Designing a nanobody against probable cold shock protein A

A loop phenylalanine is the most distinctive residue of this site on bacterial probable cold shock protein A. The starting nanobody surrounds it with side chains from its framework and all three binding loops, CDR1, CDR2 and CDR3. Every structure and binding outcome here comes from computation, and none from experiment.

Target sequence: MAQGIVKWFNSEKGFGFIEPEEGGADVIVHYTSIEGNGFRTLEENQRVEFDVVSGDRGLQARNVRLV

Starting nanobody: QVQLQESGGGLVQAGGSLRLSCAASGNTSSLTIMGWYRQAPGKERELVASITSFGFTSYADSVKGRFTISRDNAKNTVYLQMNSLKPEDTAVYYCAAMRVKRTGTTGRYESRKVYWGQGTQVTVSS

This is the structural model for those sequences.
Amino acid sequence: MAQGIVKWFNSEKGFGFIEPEEGGADVIVHYTSIEGNGFRTLEENQRVEFDVVSGDRGLQARNVRLV
Amino acid sequence: QVQLQESGGGLVQAGGSLRLSCAASGNTSSLTIMGWYRQAPGKERELVASITSFGFTSYADSVKGRFTISRDNAKNTVYLQMNSLKPEDTAVYYCAAMRVKRTGTTGRYESRKVYWGQGTQVTVSS
């Protein structure tokens, strides 16, 4: 379980990037990995908690939620 | 301004089906995400289903496999097909639409505004 700040998120394309708090490469977030009761979007500068998994195109976020 | 008008609610027996419609009118540009929320008495409003202008969908776990959201961009209309209805689906269903405008020099900042319909009652009797 990691924390980070949303770098940007494109609501139309359904993906964006999270800058991890502890440093390292940015983590891609897909809209399907966003938890919550509302539209699956994120805003720039939102603090989030997430799991990190390795994927074909680098690090991916899972179980993303606002903190 | 955007106006959202729901229709298709009503009373149905458990196991039955209903199809909700929501037509958007007014300034409908950049309605990037449309969807349905519901609120049962004494509960918080929750997202039921959403669909983006690119056709990407999301569903609440409680409705997956039973509900299907679709969107007709030419008519600015979103639909919710509700099958295998249960008494637990009883709620006021609200259409919602989110306008997204990207701003700033690179277009990375998103400005967002959510518009709501007045709601339509769905009642599922046992």

Numbering runs sequentially along each chain, not by an antibody scheme. The phenylalanine is target F39, and the nanobody also reaches the target's S11–K13 loop, Y31 and the stretch around E43. Each candidate makes its replacements in the running best, initially the starting nanobody.

1. Q: Binder M98 in CDR3 rests against target F39 and T41. What does M98L do? A: It is predicted to stabilize the complex and enters the running best. L98 keeps the F39 contact but leaves T41. Binder T52 and R112 gain hydrogen bonds to the target's E12 backbone and T41, respectively, while binder R102 and E110 lose polar contacts. Leucine, less flexible than methionine, may fit the ring better.

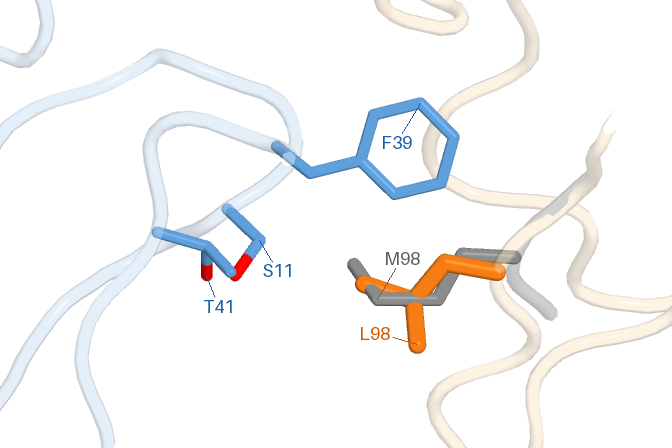
M98L beside target S11, F39 and T41, with the old side chain gray, the new one orange and target residues blue. These views use one predicted model apiece and draw its polar contacts as dashes; the text follows the consensus of the predictions, so the two can differ.

2. Q: Binder F56 in CDR2 lies against target K13 and Y31, and binder A96 in CDR3 meets target F39. How do F56Y and A96W fare together? A: The candidate scores far below the running best. It has no reliable docked arrangement. Tryptophan may be too large for the space beside F39, though neither replacement is tested alone.

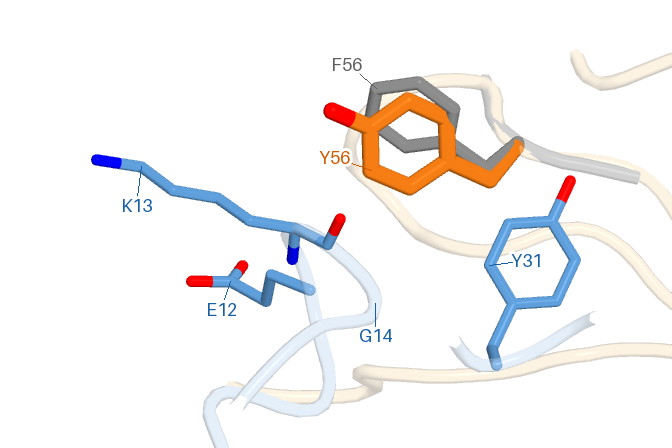
F56Y laid onto the earlier design's pose, with target E12, K13, G14 and Y31.

3. Q: Binder S58 in CDR2 touches target Y31. What follows from S58P? A: Affinity is expected to fall sharply. The nanobody's placement becomes uncertain. Proline restricts the backbone and lacks an amide hydrogen, so it may distort the segment facing Y31.

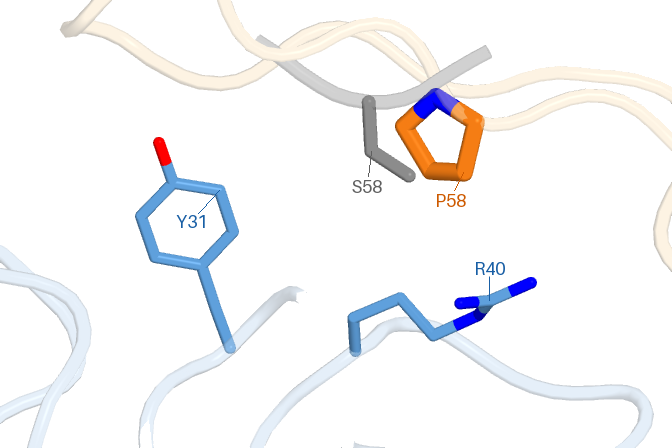
S58P with target Y31 and R40.

4. Q: Binder F54 in CDR2 leans on target E12 and K13. Does F54L make a difference? A: It scores about level with the running best, which keeps F54. Leucine touches the same residues, and binder I33 gains contact with target T41. The carbon stems of glutamate and lysine apparently accept a nonpolar partner with or without a ring.

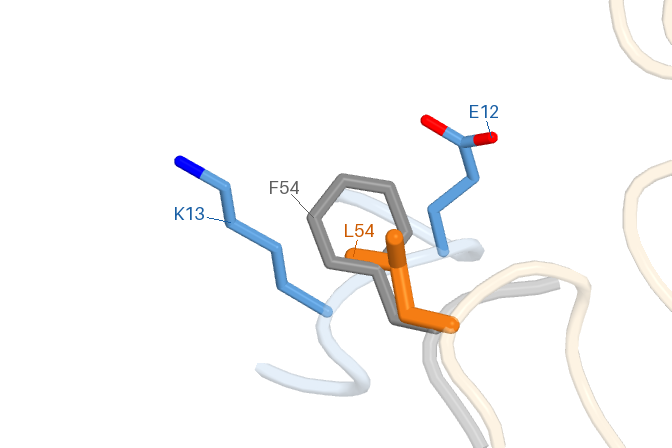
F54L with target E12 and K13.

5. Q: Binder T57 in CDR2 hydrogen-bonds through its backbone to target Y31. What happens with T57S? A: Predicted binding is essentially unchanged, and T57 stays. Serine preserves the bond, and binder I33 again reaches target T41. Because the bond uses the backbone, threonine's methyl group probably matters little.

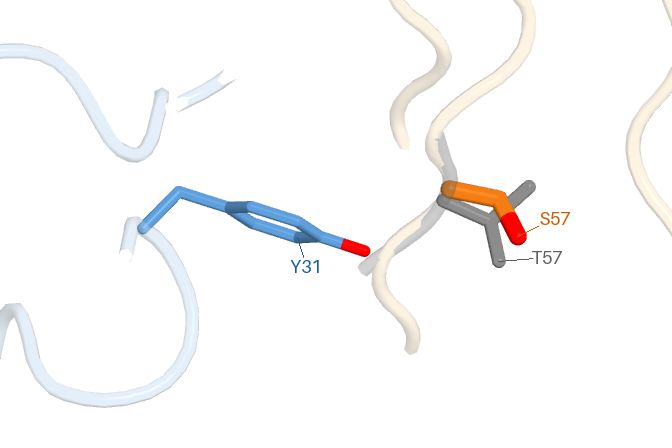
T57S with target Y31.

6. Q: Binder L98 sits against target F39. What is the effect of L98T? A: The candidate is predicted to bind much more weakly. No dependable bound structure emerges. Threonine is shorter and more polar than leucine, and likely covers the aromatic ring poorly.

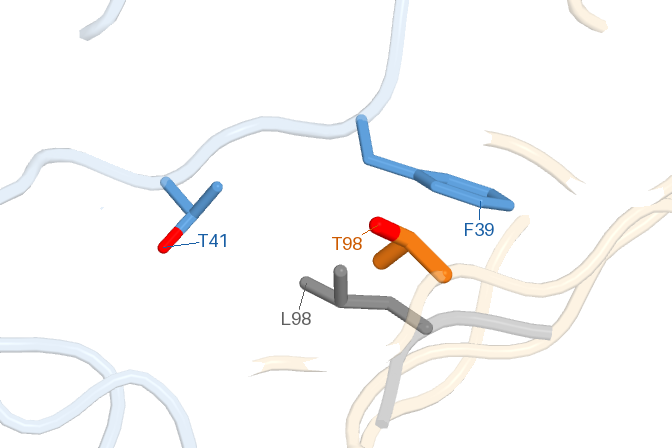
L98T with target F39 and T41.

7. Q: Binder R112 in CDR3 hydrogen-bonds to the target's S11, T41 and L42 backbone, and lies along its E43. How does R112G compare? A: It scores below the running best. Glycine only grazes E43. Binder R102 and E110 gain contacts with target N10, as does binder R108 with target W8, but these seem not to make up for arginine's long polar reach.

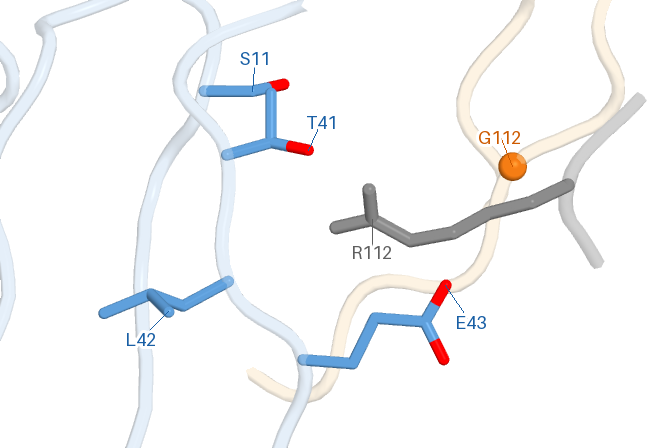
R112G with target S11, T41, L42 and E43.

8. Q: F54Y adds a hydroxyl to the binder ring that meets target E12 and K13. What results? A: The replacement is expected to reduce affinity. Tyrosine keeps the same partners, so the contacts do not explain the decline.

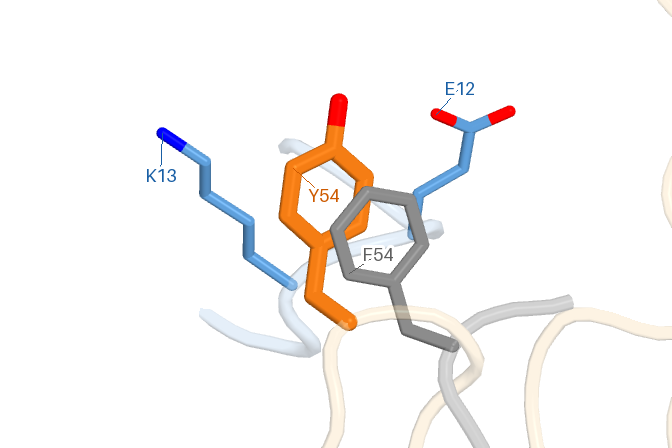
F54Y with target E12 and K13.

9. Q: Binder I33 in CDR1 and S50 in CDR2 both border target F39. What do I33L and S50D do together? A: They are predicted to destabilize the complex severely. The binding geometry is left unresolved. Burying a negative charge beside a nonpolar ring is a plausible cause, but the altered shape at position 33 could also contribute.

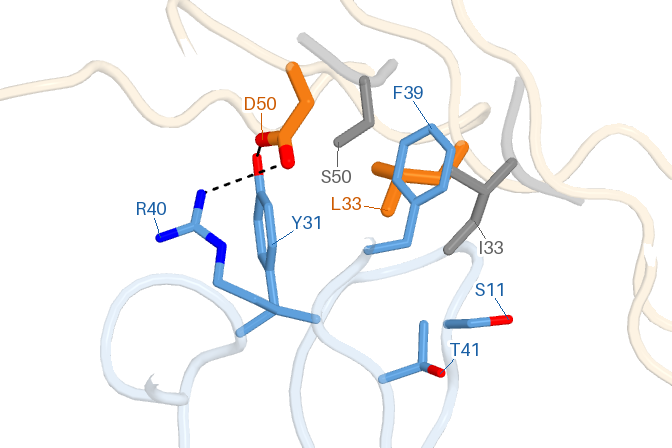
I33L and S50D with target S11, Y31, F39, R40 and T41.

10. Q: Binder T52 in CDR2 touches target E12 and hydrogen-bonds to its backbone. How does T52S fare? A: Much weaker binding is predicted. The nanobody cannot be placed with confidence. Serine retains a hydroxyl, which suggests that threonine's methyl group supplies packing or holds that hydroxyl in position.

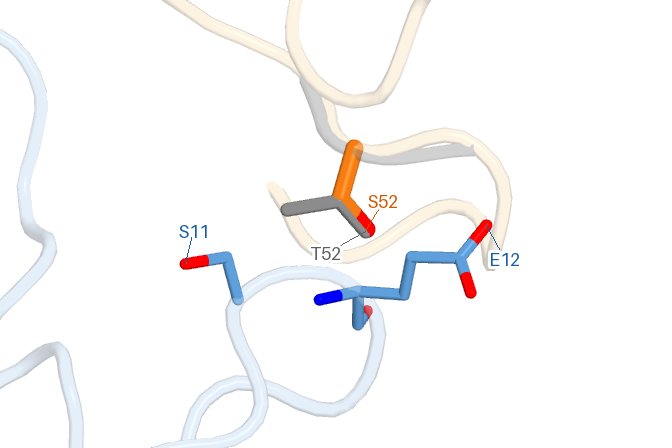
T52S laid onto the earlier design's pose, with target S11 and E12.

11. Q: R112T puts a short polar residue where the binder's arginine reaches target S11, T41, L42 and E43. What is the outcome? A: This candidate scores far below the running best. It yields no trustworthy set of contacts. Threonine is probably too short to span this patch, and it offers no positive charge to complement E43.

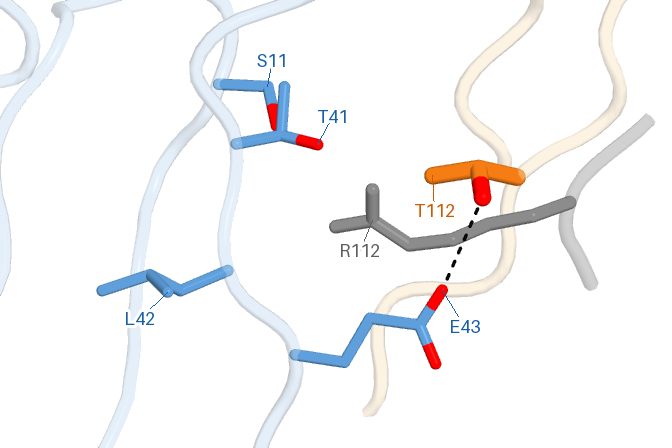
R112T with target S11, T41, L42 and E43.

12. Q: In CDR1, binder I33 presses on target F39, while binder M34 hardly reaches it. What comes of I33V with M34L? A: The pair is expected to reduce affinity greatly. V33 still meets F39, L34 remains marginal, and binder T32 loses contact with target S11. These modest shifts do not readily explain so large a drop, and either replacement could be responsible.

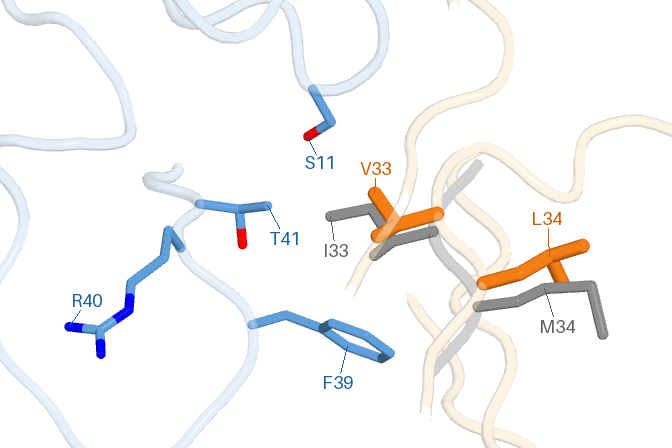
I33V and M34L with target S11, F39, R40 and T41.

13. Q: R112L swaps the binder arginine contacting target S11, T41, L42 and E43 for a nonpolar residue. How does the complex respond? A: It is predicted to be strongly destabilized. No convincing pose is found. Leucine's side chain cannot hydrogen-bond, and both it and threonine may fare worse than glycine because they add branched bulk without arginine's reach.

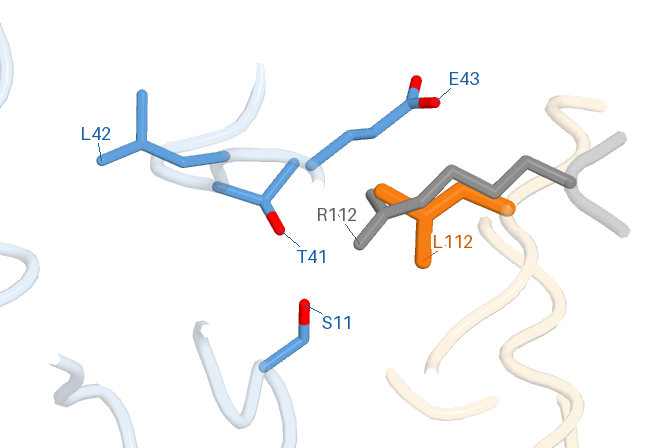
R112L with target S11, T41, L42 and E43.

14. Q: Binder V100 in CDR3 has no consistent contact with the target. What does V100E bring? A: The candidate is predicted to bind much more tightly and becomes the running best. E100 hydrogen-bonds to target S11. Binder I33 gains packing against target S11 and T41, and binder S53 against target E12. Meanwhile, binder T32 leaves target S11, and binder R112 gives up its bonds to target S11 and L42. Glutamate likely provides a good acceptor for the serine hydroxyl, letting neighboring residues settle closer.

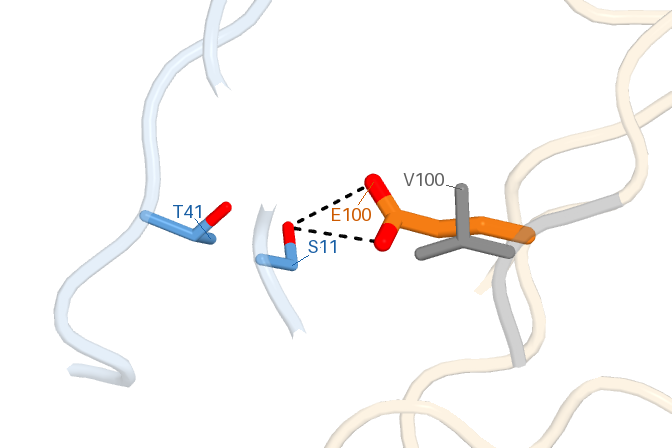
V100E with target S11 and T41.

15. Q: Binder G35 in CDR1 only brushes target F39. What happens with G35I? A: It scores far below the running best. The model no longer settles on a reliable complex. Glycine's lack of a side chain may leave the very room that F39 needs.

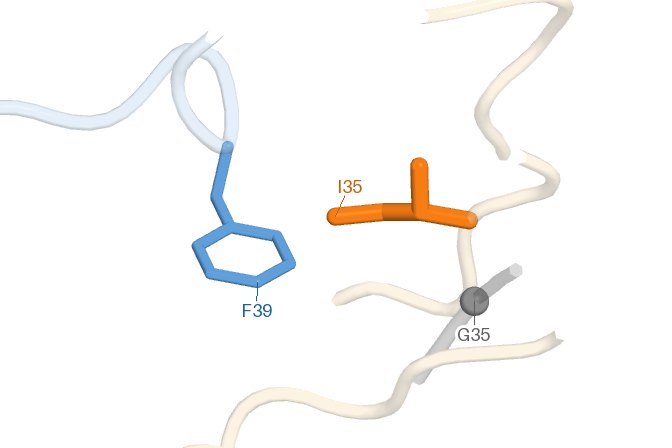
G35I with target F39.

16. Q: Binder F56 contacts target K13 and Y31, while binder S58 now only skims target Y31 and R40. How do F56L and S58I perform together? A: They are expected to enhance affinity, and both join the running best. L56 retains its partners, and I58 packs against Y31 and R40. Added nonpolar contact with the tyrosine ring and arginine stem may help, although the gain cannot be assigned to either replacement alone.

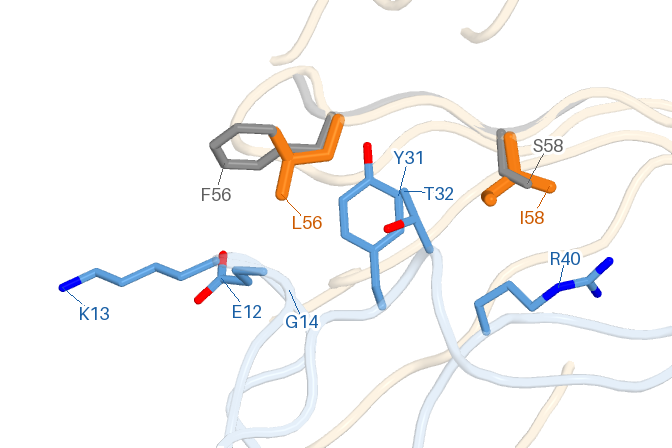
F56L and S58I with target E12, K13, G14, Y31, T32 and R40.

17. Q: Binder L56 lies against target K13 and Y31, and binder A96 against target F39. What follows from L56I with A96G? A: The candidate is predicted to bind far more weakly. I56 keeps its partners, but G96 scarcely reaches F39. Binder L47 and S53 lose packing with target G38 and E12, respectively, and binder T57 loses its bond to target Y31. A gap beside F39, altered branching in CDR2, or both may loosen the fit.

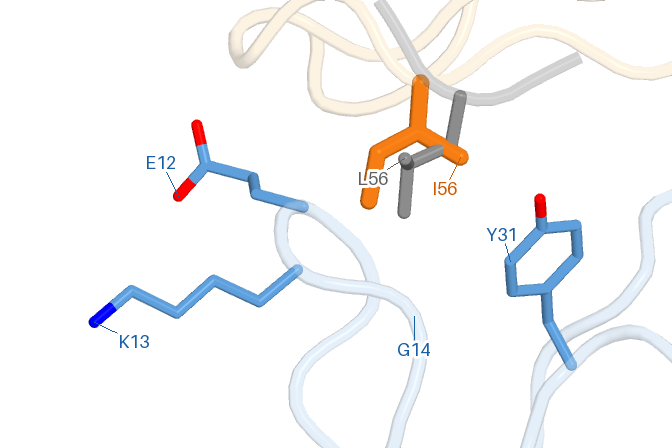
L56I with target E12, K13, G14 and Y31.

18. Q: Binder E100 hydrogen-bonds to target S11. What does the reversal E100V do? A: It is predicted to destabilize the complex. Valine makes no lasting contact, and binder I33 and S53 lose packing with target S11 and E12, respectively. Binder T32 and R112 recover their earlier contacts, which appear to be worth less than the arrangement glutamate supports.

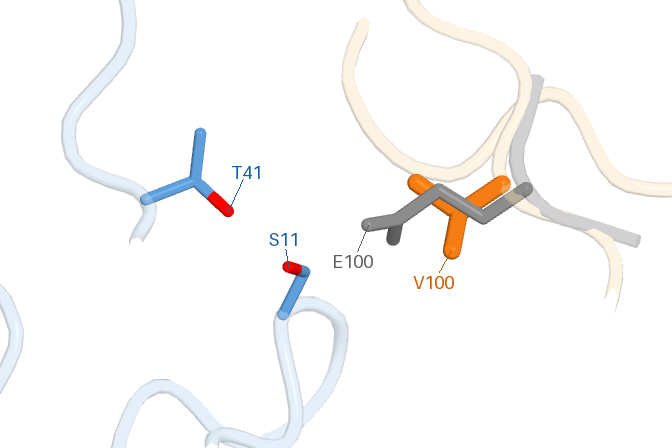
E100V with target S11 and T41.

19. Q: L98A shortens the binder side chain resting on target F39. Where does this candidate land? A: It scores far below the running best. Alanine still touches F39, and binder T32 and R112 gain contacts, but binder I33 and S53 lose packing with target S11 and E12, respectively. Together with the threonine result, this suggests that position 98 needs enough nonpolar volume to fill the space.

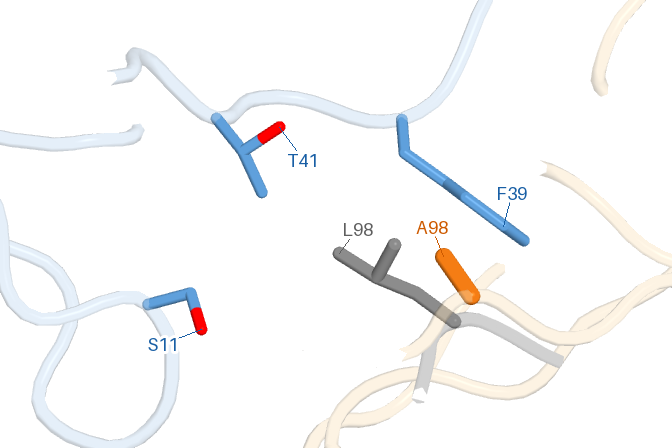
L98A with target S11, F39 and T41.

The best design overall is candidate 16, which carries F56L, S58I, M98L and V100E. It has a confidently modelled interface and is predicted to bind much more tightly than the starting nanobody.

Final sequence: QVQLQESGGGLVQAGGSLRLSCAASGNTSSLTIMGWYRQAPGKERELVASITSFGLTIYADSVKGRFTISRDNAKNTVYLQMNSLKPEDTAVYYCAALREKRTGTTGRYESRKVYWGQGTQVTVSS

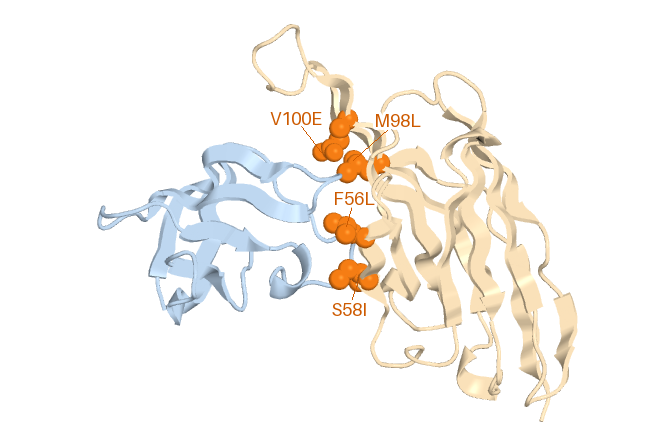
The whole final complex, with the target pale blue, the binder pale orange and side chains that differ from the start as orange spheres.

The predictions favor a closely fitted, mostly nonpolar pocket around target F39, lined by binder I33, Y37, L47, S50, A96 and L98, with glycine at 35. Leucine does best among the residues tried at 98. Beside the pocket, they favor binder L56 and I58 together against target K13, Y31 and R40, along with threonine at 52 and phenylalanine or leucine at 54 facing target E12. Binder position 57 bonds through its backbone and accepts threonine or serine.

At the polar edge, the predictions favor long charged side chains: binder E100 for target S11, and binder R112 for a hydrogen bond to target T41 and a salt bridge with target E43. In the binder, they argue against bulk at 35, small residues at 98, serine at 52, tyrosine at 54, proline at 58 and loss of arginine at 112. Changing I33, charging position 50 or resizing A96 also looks risky, though that evidence comes only from paired replacements.